The target is a DUF2452 domain-containing protein from the FCB group of bacteria, and the sequence used here may be a single domain of it.

Target sequence: MKKKPDNVADKPSILPYGTNVGAPAIKPNDVGVWRSEKIIKTNQYFEAKFNEIKEDYKKLIENYEWNKLVYASDFKFEPEKGKIYFLYQKKDETLFLSLIEPDMWDKIFVGAFKLDSENKWIKLEKVE

The site combines a helical face, including Y57, I61, E62, E65, W66 and L69, with strands bearing Q89, E93, L95, V110 and K123 and nearby loop residues such as I108 and F109. The binder is a nanobody (VHH) of 112 residues, numbered sequentially along the chain and not by an antibody scheme.

Starting nanobody: EVQLVESGGGLVQAGGSLRLSCVASGIVDSMPAMAWYRQPPGNERDWVATITDDNTNYADSVKGRFTVSRDNAKNTLYLQMNSLEPEDTATYYCWDFLRKIWGQGTLVTVSS

This is the structural model for those sequences.
Amino acid sequence: MKKKPDNVADKPSILPYGTNVGAPAIKPNDVGVWRSEKIIKTNQYFEAKFNEIKEDYKKLIENYEWNKLVYASDFKFEPEKGKIYFLYQKKDETLFLSLIEPDMWDKIFVGAFKLDSENKWIKLEKVE
Amino acid sequence: EVQLVESGGGLVQAGGSLRLSCVASGIVDSMPAMAWYRQPPGNERDWVATITDDNTNYADSVKGRFTVSRDNAKNTLYLQMNSLEPEDTATYYCWDFLRKIWGQGTLVTVSS
Repeated sequence: MKKKPDNVADKPSILPYGTNVGAPAIKPNDVGVWRSEKIIKTNQYFEAKFNEIKEDYKKLIENYEWNKLVYASDFKFEPEKGKIYFLYQKKDETLFLSLIEPDMWDKIFVGAFKLDSENKWIKLEKVE
Repeated sequence: EVQLVESGGGLVQAGGSLRLSCVASGIVDSMPAMAWYRQPPGNERDWVATITDDNTNYADSVKGRFTVSRDNAKNTLYLQMNSLEPEDTATYYCWDFLRKIWGQGTLVTVSS
């Protein structure tokens, strides 16, 4: 049983074959080219948005994973917000956190971190 | 679950080179801190090299001869070993600090 509400249009009024009676008409080729061009531009837009989301996801995961590493490392002090701490490796596959800068001792340096106001560890680049 | 699989080991003459690979199986978005360890026959496991986003670090015994690198698009860790010596003979393992998992190991034998 087919049901179709009154006043519902099945298709937009634009057709491949326009009228040629005394007025400019949308040519099938012109309509096809326009539609193809708009589809291409629309696909480019969504691909760009997808790539943005993909990059944001990667950054979020990377930040989460560093936080997990730092919070799982060995330290017996309560870190202060805004202060820089340094993550080191022991030779036995474990990590530990310290205030001591990498150039002050002979420990295997992994990375520098600062605790932010939301208790997230922010990895600092190019730490000496 | 994520598993690490090492490859590239084999028999090589002293002075030779090998490149080891460690591929993470499964869906892995990142490997923020990874390391190579080795276990010589009949001995304890020794640290070789560590790689993070910012740093590479090497044991003194391999500095200048070994290079650790990675290809994040392939979730693969590499160890380029040059100027190999018989003392480099060992089973080489990769280690993931975040996931606390070892690979199964790949044997490197350096003949004199």

All structures and binding effects described here are inferred by computation, and none has been observed experimentally. Each design makes its changes on the current lead, initially the starting nanobody, and is compared with it.

We begin with A33W in CDR1, where the alanine only grazes target W66 and L69. The A33W variant should bind the target far less tightly than the current lead. No reliable bound structure emerges, probably because the space beside the alanine cannot take a large, rigid indole ring.

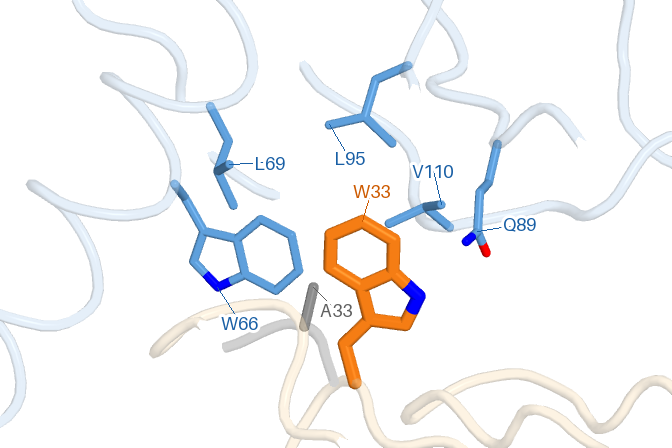
A33W near target W66, L69, L95 and V110, with the old side chain in gray, the new one in orange and target residues in blue. Each close-up shows one of several predicted models, with close polar atoms joined by dashes; the description keeps to bonds found in a majority of the models.

T52I alters a CDR2 threonine that rests on target W66 and hydrogen-bonds to the backbone of V110. Against the target, T52I is predicted to make a worse binder. Isoleucine touches both residues but has no hydroxyl, and the added nonpolar contact apparently does not repay the lost hydrogen bond.

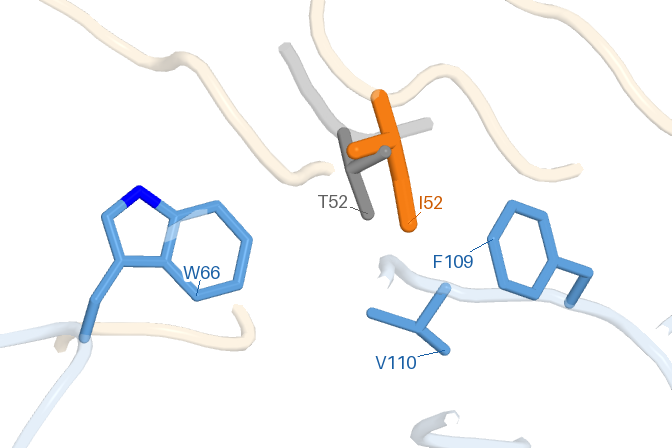
T52I beside target W66, F109 and V110.

T50V + N55S changes two CDR2 residues: T50 hydrogen-bonds to target Q89, and N55 to the backbone of V110. Introducing the pair sharply lowers predicted affinity, and the model finds no dependable way to dock it. Valine cannot hydrogen-bond through its side chain and serine has less reach than asparagine, so either could be responsible.

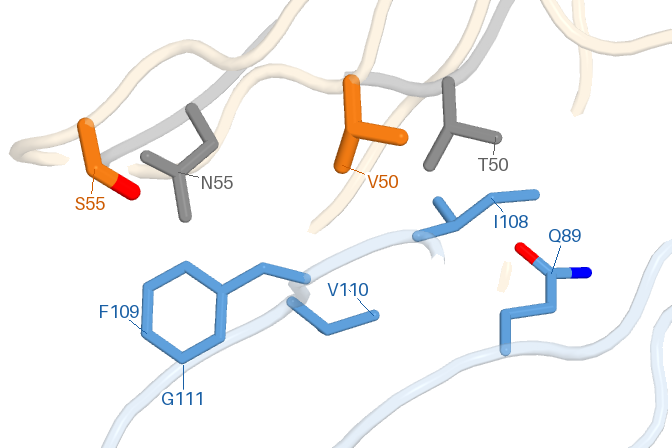
T50V + N55S with target Q89, I108, F109 and V110.

D29W replaces a CDR1 aspartate that only brushes target Y57 and I61. This variant should bind about as well as the current lead, which stays in place. Tryptophan lies against both residues, and binder T52 gains contact with target V110. The contacts do not explain why this brings no clear benefit.

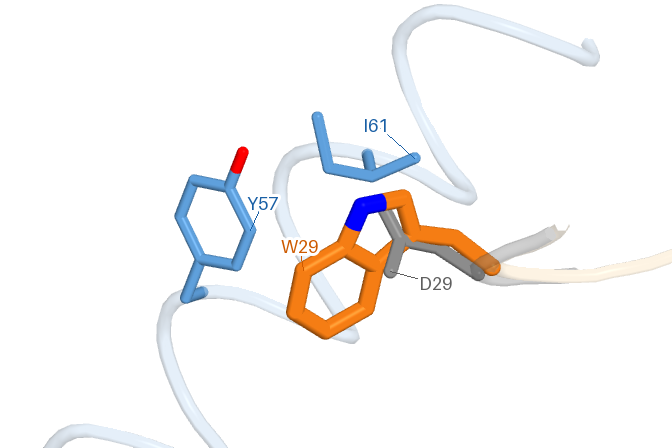
D29W beside target Y57 and I61.

In S30D + F97N, the CDR1 serine starts out hydrogen-bonded to target E65, while the CDR3 phenylalanine lies against Q89, E93 and L95. The pair is expected to make a much worse binder, with no trustworthy model of the complex. Aspartate may be repelled by the glutamate, and asparagine gives up the ring's broad surface, but we cannot separate these effects.

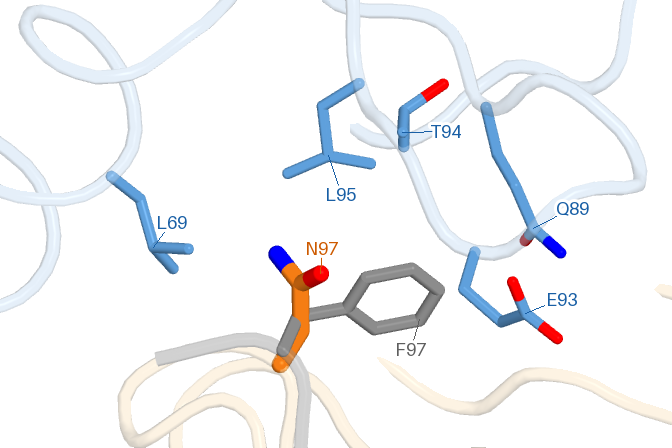
F97N, with the variant laid onto the earlier design's pose, near target Q89, E93 and L95.

L98V shortens a CDR3 leucine that touches target E65, K68 and L69. Introducing it raises predicted affinity, and this design becomes the current lead. Valine keeps E65 and L69 but no longer reaches K68. Fewer contacts would not by themselves explain a gain; perhaps the compact side chain sits more easily against the helix.

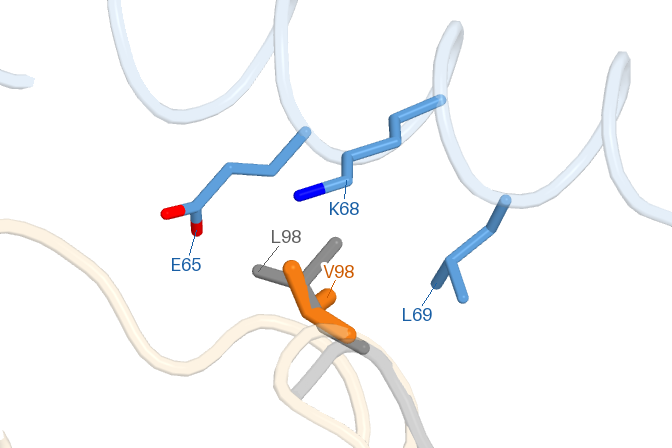
L98V against target E65, K68 and L69.

W95F + F97W exchanges the aromatic residues of CDR3, where W95 rests on target E93 and F97 on Q89, E93 and L95. The variant should bind less tightly than the current lead. Both rings keep their partners, W97 adds target T94, and binder K100 bonds to the backbone of E93. However, binder Y37 loses its hydrogen bond to target Q89, suggesting that the new shapes disturb the neighboring polar contacts.

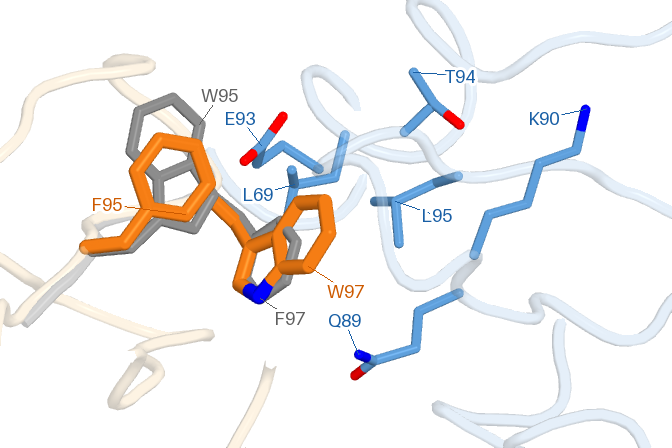
W95F + F97W with target Q89, E93, T94 and L95.

Next comes D54Y in CDR2. In the current lead, the aspartate forms a salt bridge with target K123 and meets K126 through packing and a backbone hydrogen bond. D54Y is predicted to make a far worse binder, and its placement on the target becomes uncertain. Tyrosine removes the charge and adds a large ring, for which there may be no room.

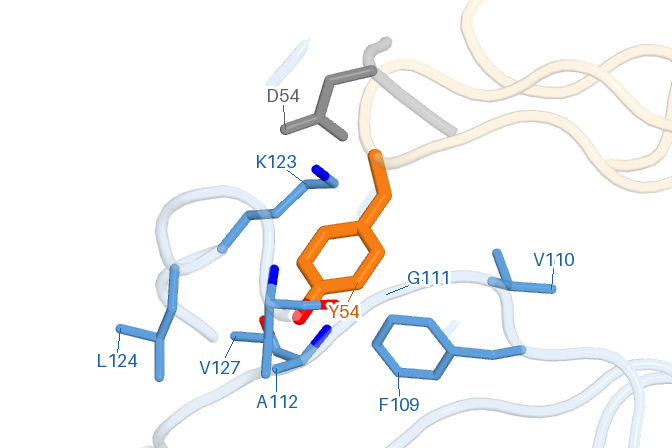
D54Y, with the variant laid onto the earlier design's pose, near target V110, K123 and L124.

S30R replaces the serine that hydrogen-bonds to target E65. Introducing it lowers computed affinity. Arginine forms a salt bridge with target E62 instead, and binder T52 shifts from target W66 to V110. Hydrogen bonds from binder D29 to target Y57 and from binder N57 to the target F109 backbone disappear. The salt bridge seems to cost too much in the surrounding fit.

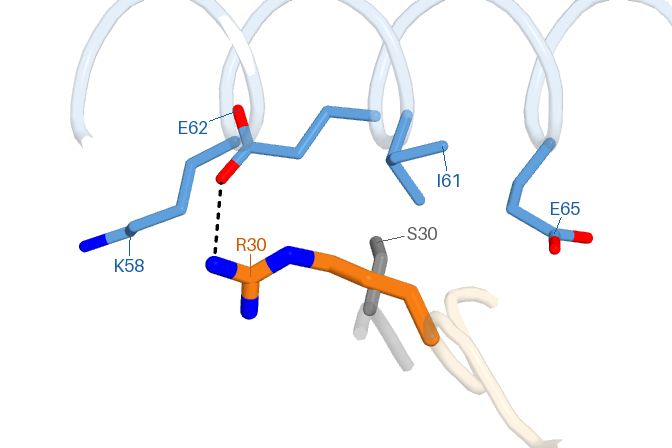
S30R among target I61, E62 and E65.

W95N changes the tryptophan lying against target E93. This variant should bind far less tightly than the current lead, and it yields no convincing complex. A small amide probably cannot replace the ring, which may support the nanobody's own CDR3 as well as cover the glutamate.

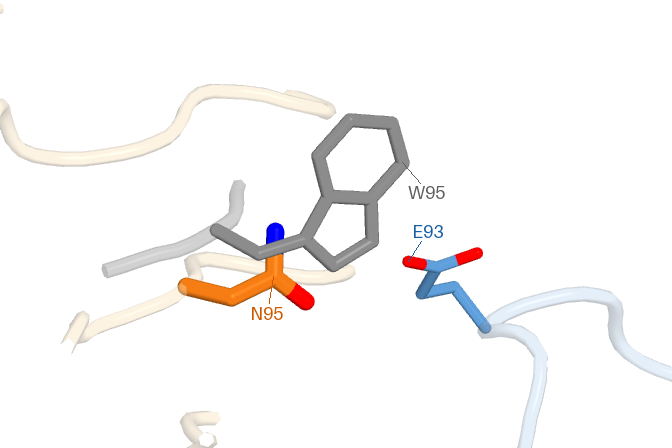
W95N beside target E93.

D54S returns to the aspartate that pairs with target K123 and touches K126. It is predicted to make a better binder and becomes the current lead, joining L98V. Serine hydrogen-bonds to target K123, while binder D53 takes over the salt bridge. Binder A33 settles against target W66, and binder N55 moves its hydrogen bond from the backbone of target V110 to that of F109. Position 54 thus appears to need no charge, which points to bulk as the trouble with tyrosine.

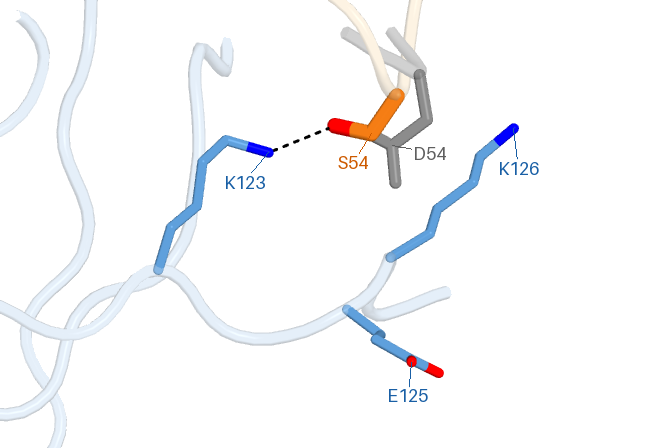
D54S near target K123, E125 and K126.

T50I + R99V replaces the threonine bonded to target Q89 and the CDR3 arginine that forms a salt bridge with target E65. Introducing both lowers predicted affinity. Isoleucine merely touches Q89, valine finds no lasting partner, and binder D29 loses hold of target Y57 and I61. Either missing polar interaction could account for the decline.

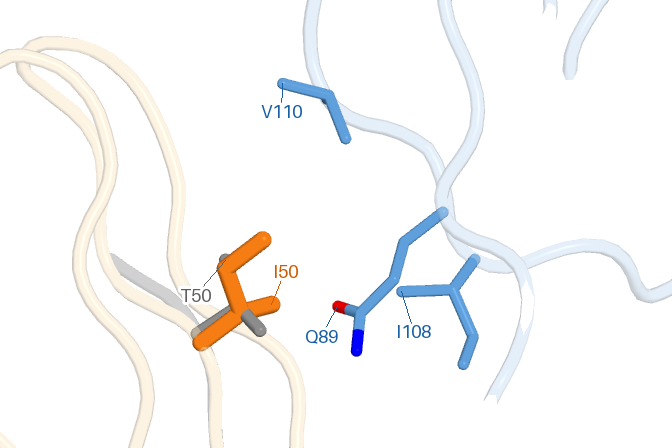
T50I with target Q89, I108 and V110.

D29Y changes an aspartate that now lies against target Y57 and I61 and hydrogen-bonds to Y57. The variant should bind about as well as the current lead, which is retained. Tyrosine keeps the packing without the hydrogen bond, so this position seems to accept quite different chemistries.

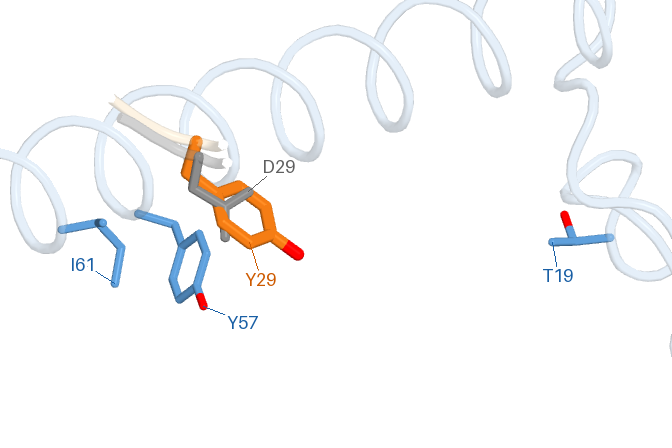
D29Y beside target Y57 and I61.

With S30Y, the serine being replaced touches target I61 and E62 and hydrogen-bonds to E65. The prediction is an essentially unchanged binder, so the current lead stands. Tyrosine spreads over target E62, E65 and W66, hydrogen-bonding to W66. Elsewhere, binder D53 loses its salt bridge, A33 and V98 each give up some packing, and V98 and R99 approach target K68, the arginine bringing like charges together. Gains and losses plausibly cancel.

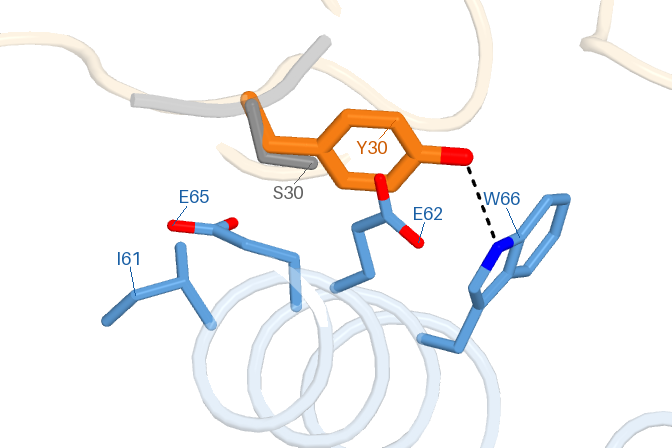
S30Y among target I61, E62, E65 and W66.

D29W + A33L changes both the aspartate on target Y57 and I61 and the alanine on target W66. Introducing the pair raises predicted affinity, and both changes enter the current lead. Tryptophan covers target Y57, K58 and I61, while leucine reaches W66, L69, L95 and V110, a hydrophobic pocket between helix and strands. Since D29W alone made little difference earlier, leucine is the likelier contributor, although this design does not isolate it.

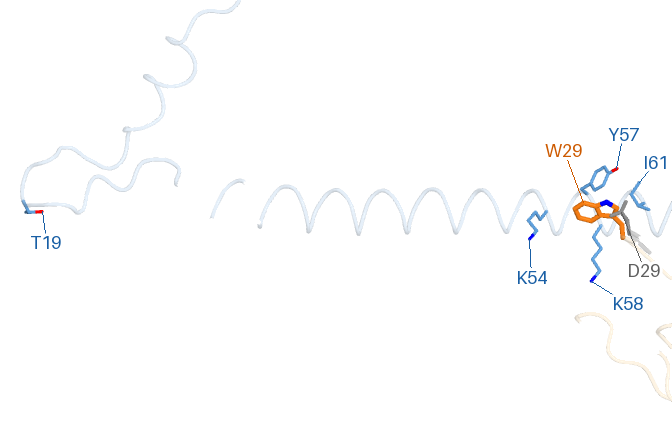
D29W beside target Y57, K58 and I61.

L33S alters only that leucine, with its contacts to target W66, L69, L95 and V110. The variant should bind far less tightly than the current lead. Serine scarcely reaches L69 and V110, and binder Y37 loses its hydrogen bond to the target E93 backbone. A small polar group presumably leaves the pocket underfilled, which supports a major role for leucine.

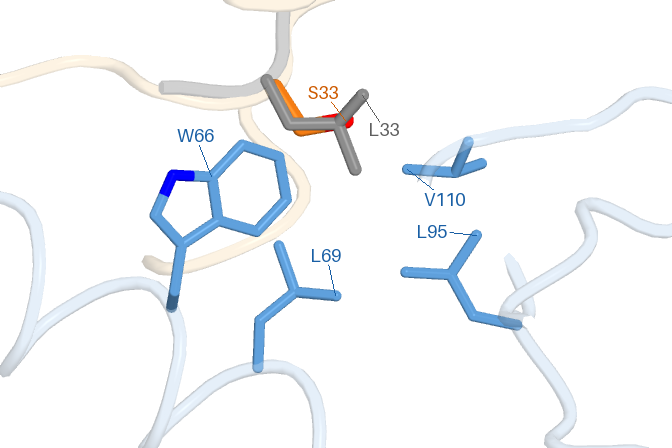
L33S facing target W66, L69, L95 and V110.

S30G + L33V replaces the serine that touches target E62 and bonds to E65, together with the pocket leucine. The pair is expected to make a worse binder. Glycine has no hydroxyl for E65, and valine keeps target W66, L69 and V110 but falls short of L95. Either loss may matter, even though binder D53 is no longer close to the like charge of target E62.

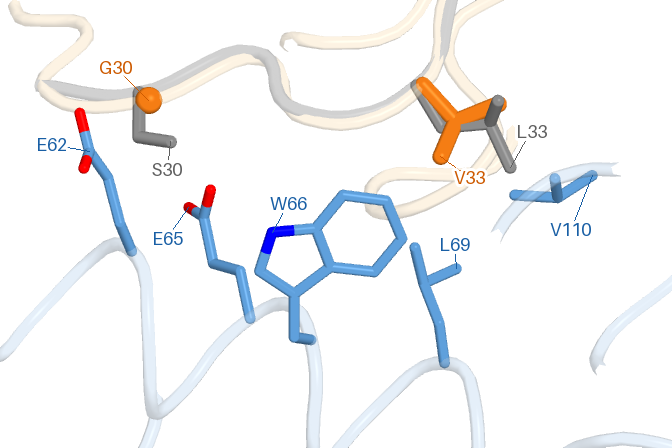
S30G + L33V, with the old binder laid onto the new pose, near target E65, W66, L69 and V110.

S54T adds a methyl group to the serine that hydrogen-bonds to target K123. Introducing it leaves predicted affinity about the same, and the current lead keeps serine. Threonine makes the same bond, suggesting that either small hydroxyl side chain serves.

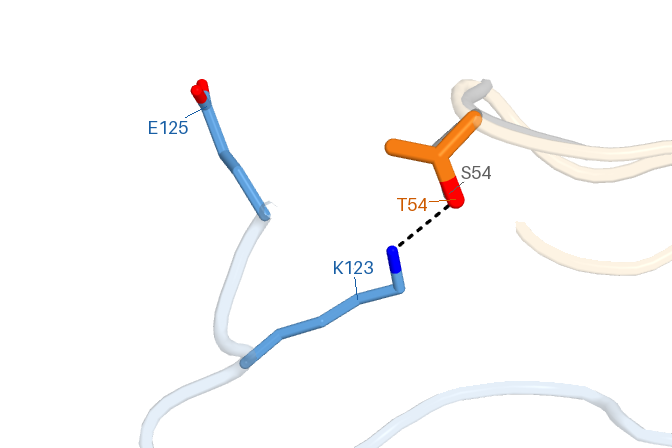
S54T near target K123 and E125.

F97V replaces the ring lying across target Q89, E93 and L95. The variant should bind less tightly than the current lead. Valine retains only L95, binder W47 loses contact with target Q89, and binder D60 comes near the like charge of target D106. Hydrophobicity alone seems insufficient without the ring's reach.

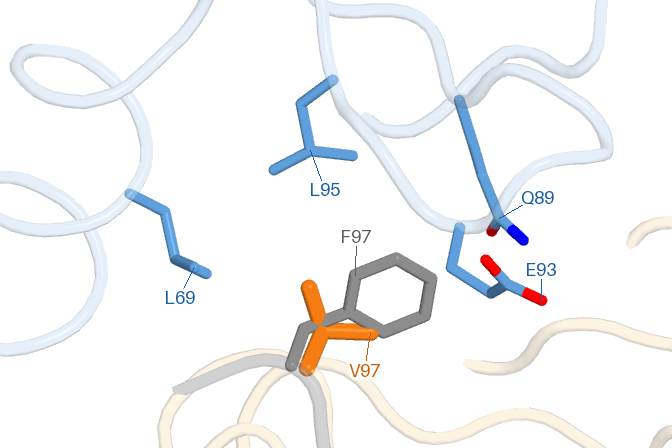
F97V with target Q89, E93 and L95.

The best design overall is therefore D29W + A33L + D54S + L98V. It is predicted to bind far better than the starting nanobody, and its interface is modelled with confidence.

Final nanobody: EVQLVESGGGLVQAGGSLRLSCVASGIVWSMPLMAWYRQPPGNERDWVATITDSNTNYADSVKGRFTVSRDNAKNTLYLQMNSLEPEDTATYYCWDFVRKIWGQGTLVTVSS

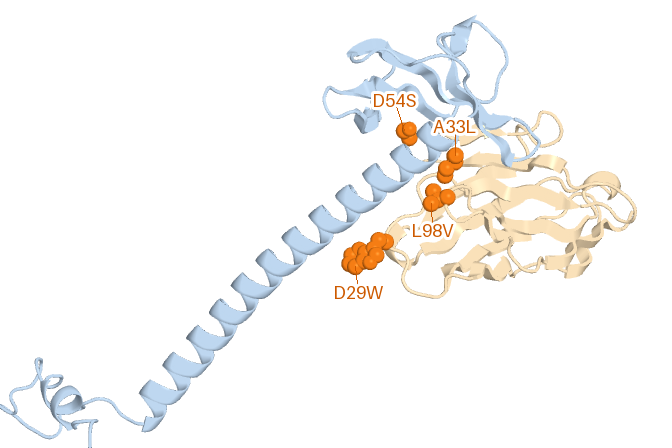
The whole final complex, with the target in pale blue, the binder in pale orange and the side chains that differ from the start as orange spheres.

What does this target want from a binder? The predictions favor a medium-sized hydrophobic side chain at binder position 33, with leucine filling the pocket of target W66, L69, L95 and V110. They favor the aromatic W95 and F97 over the target strand around E93, beside framework residues Y37, W47 and W102, and a compact valine at 98 against target E65 and L69.

Around these contacts, the predictions favor small hydroxyl groups: serine or threonine at binder position 54 for target K123, and threonine at 52 beside target W66. Binder T50, N55 and R99 make polar contacts worth preserving, though they were changed only in pairs. Position 29 accepts aspartate or an aromatic ring, and position 30 accepts serine or tyrosine.

The changes to avoid, on these predictions, are tryptophan or serine at 33, a bulky ring at 54, isoleucine at 52, arginine at 30, and small side chains at 95 or 97. Throughout, the models favor side chains that fit their space and preserve their neighbors' interactions over those that simply add contacts.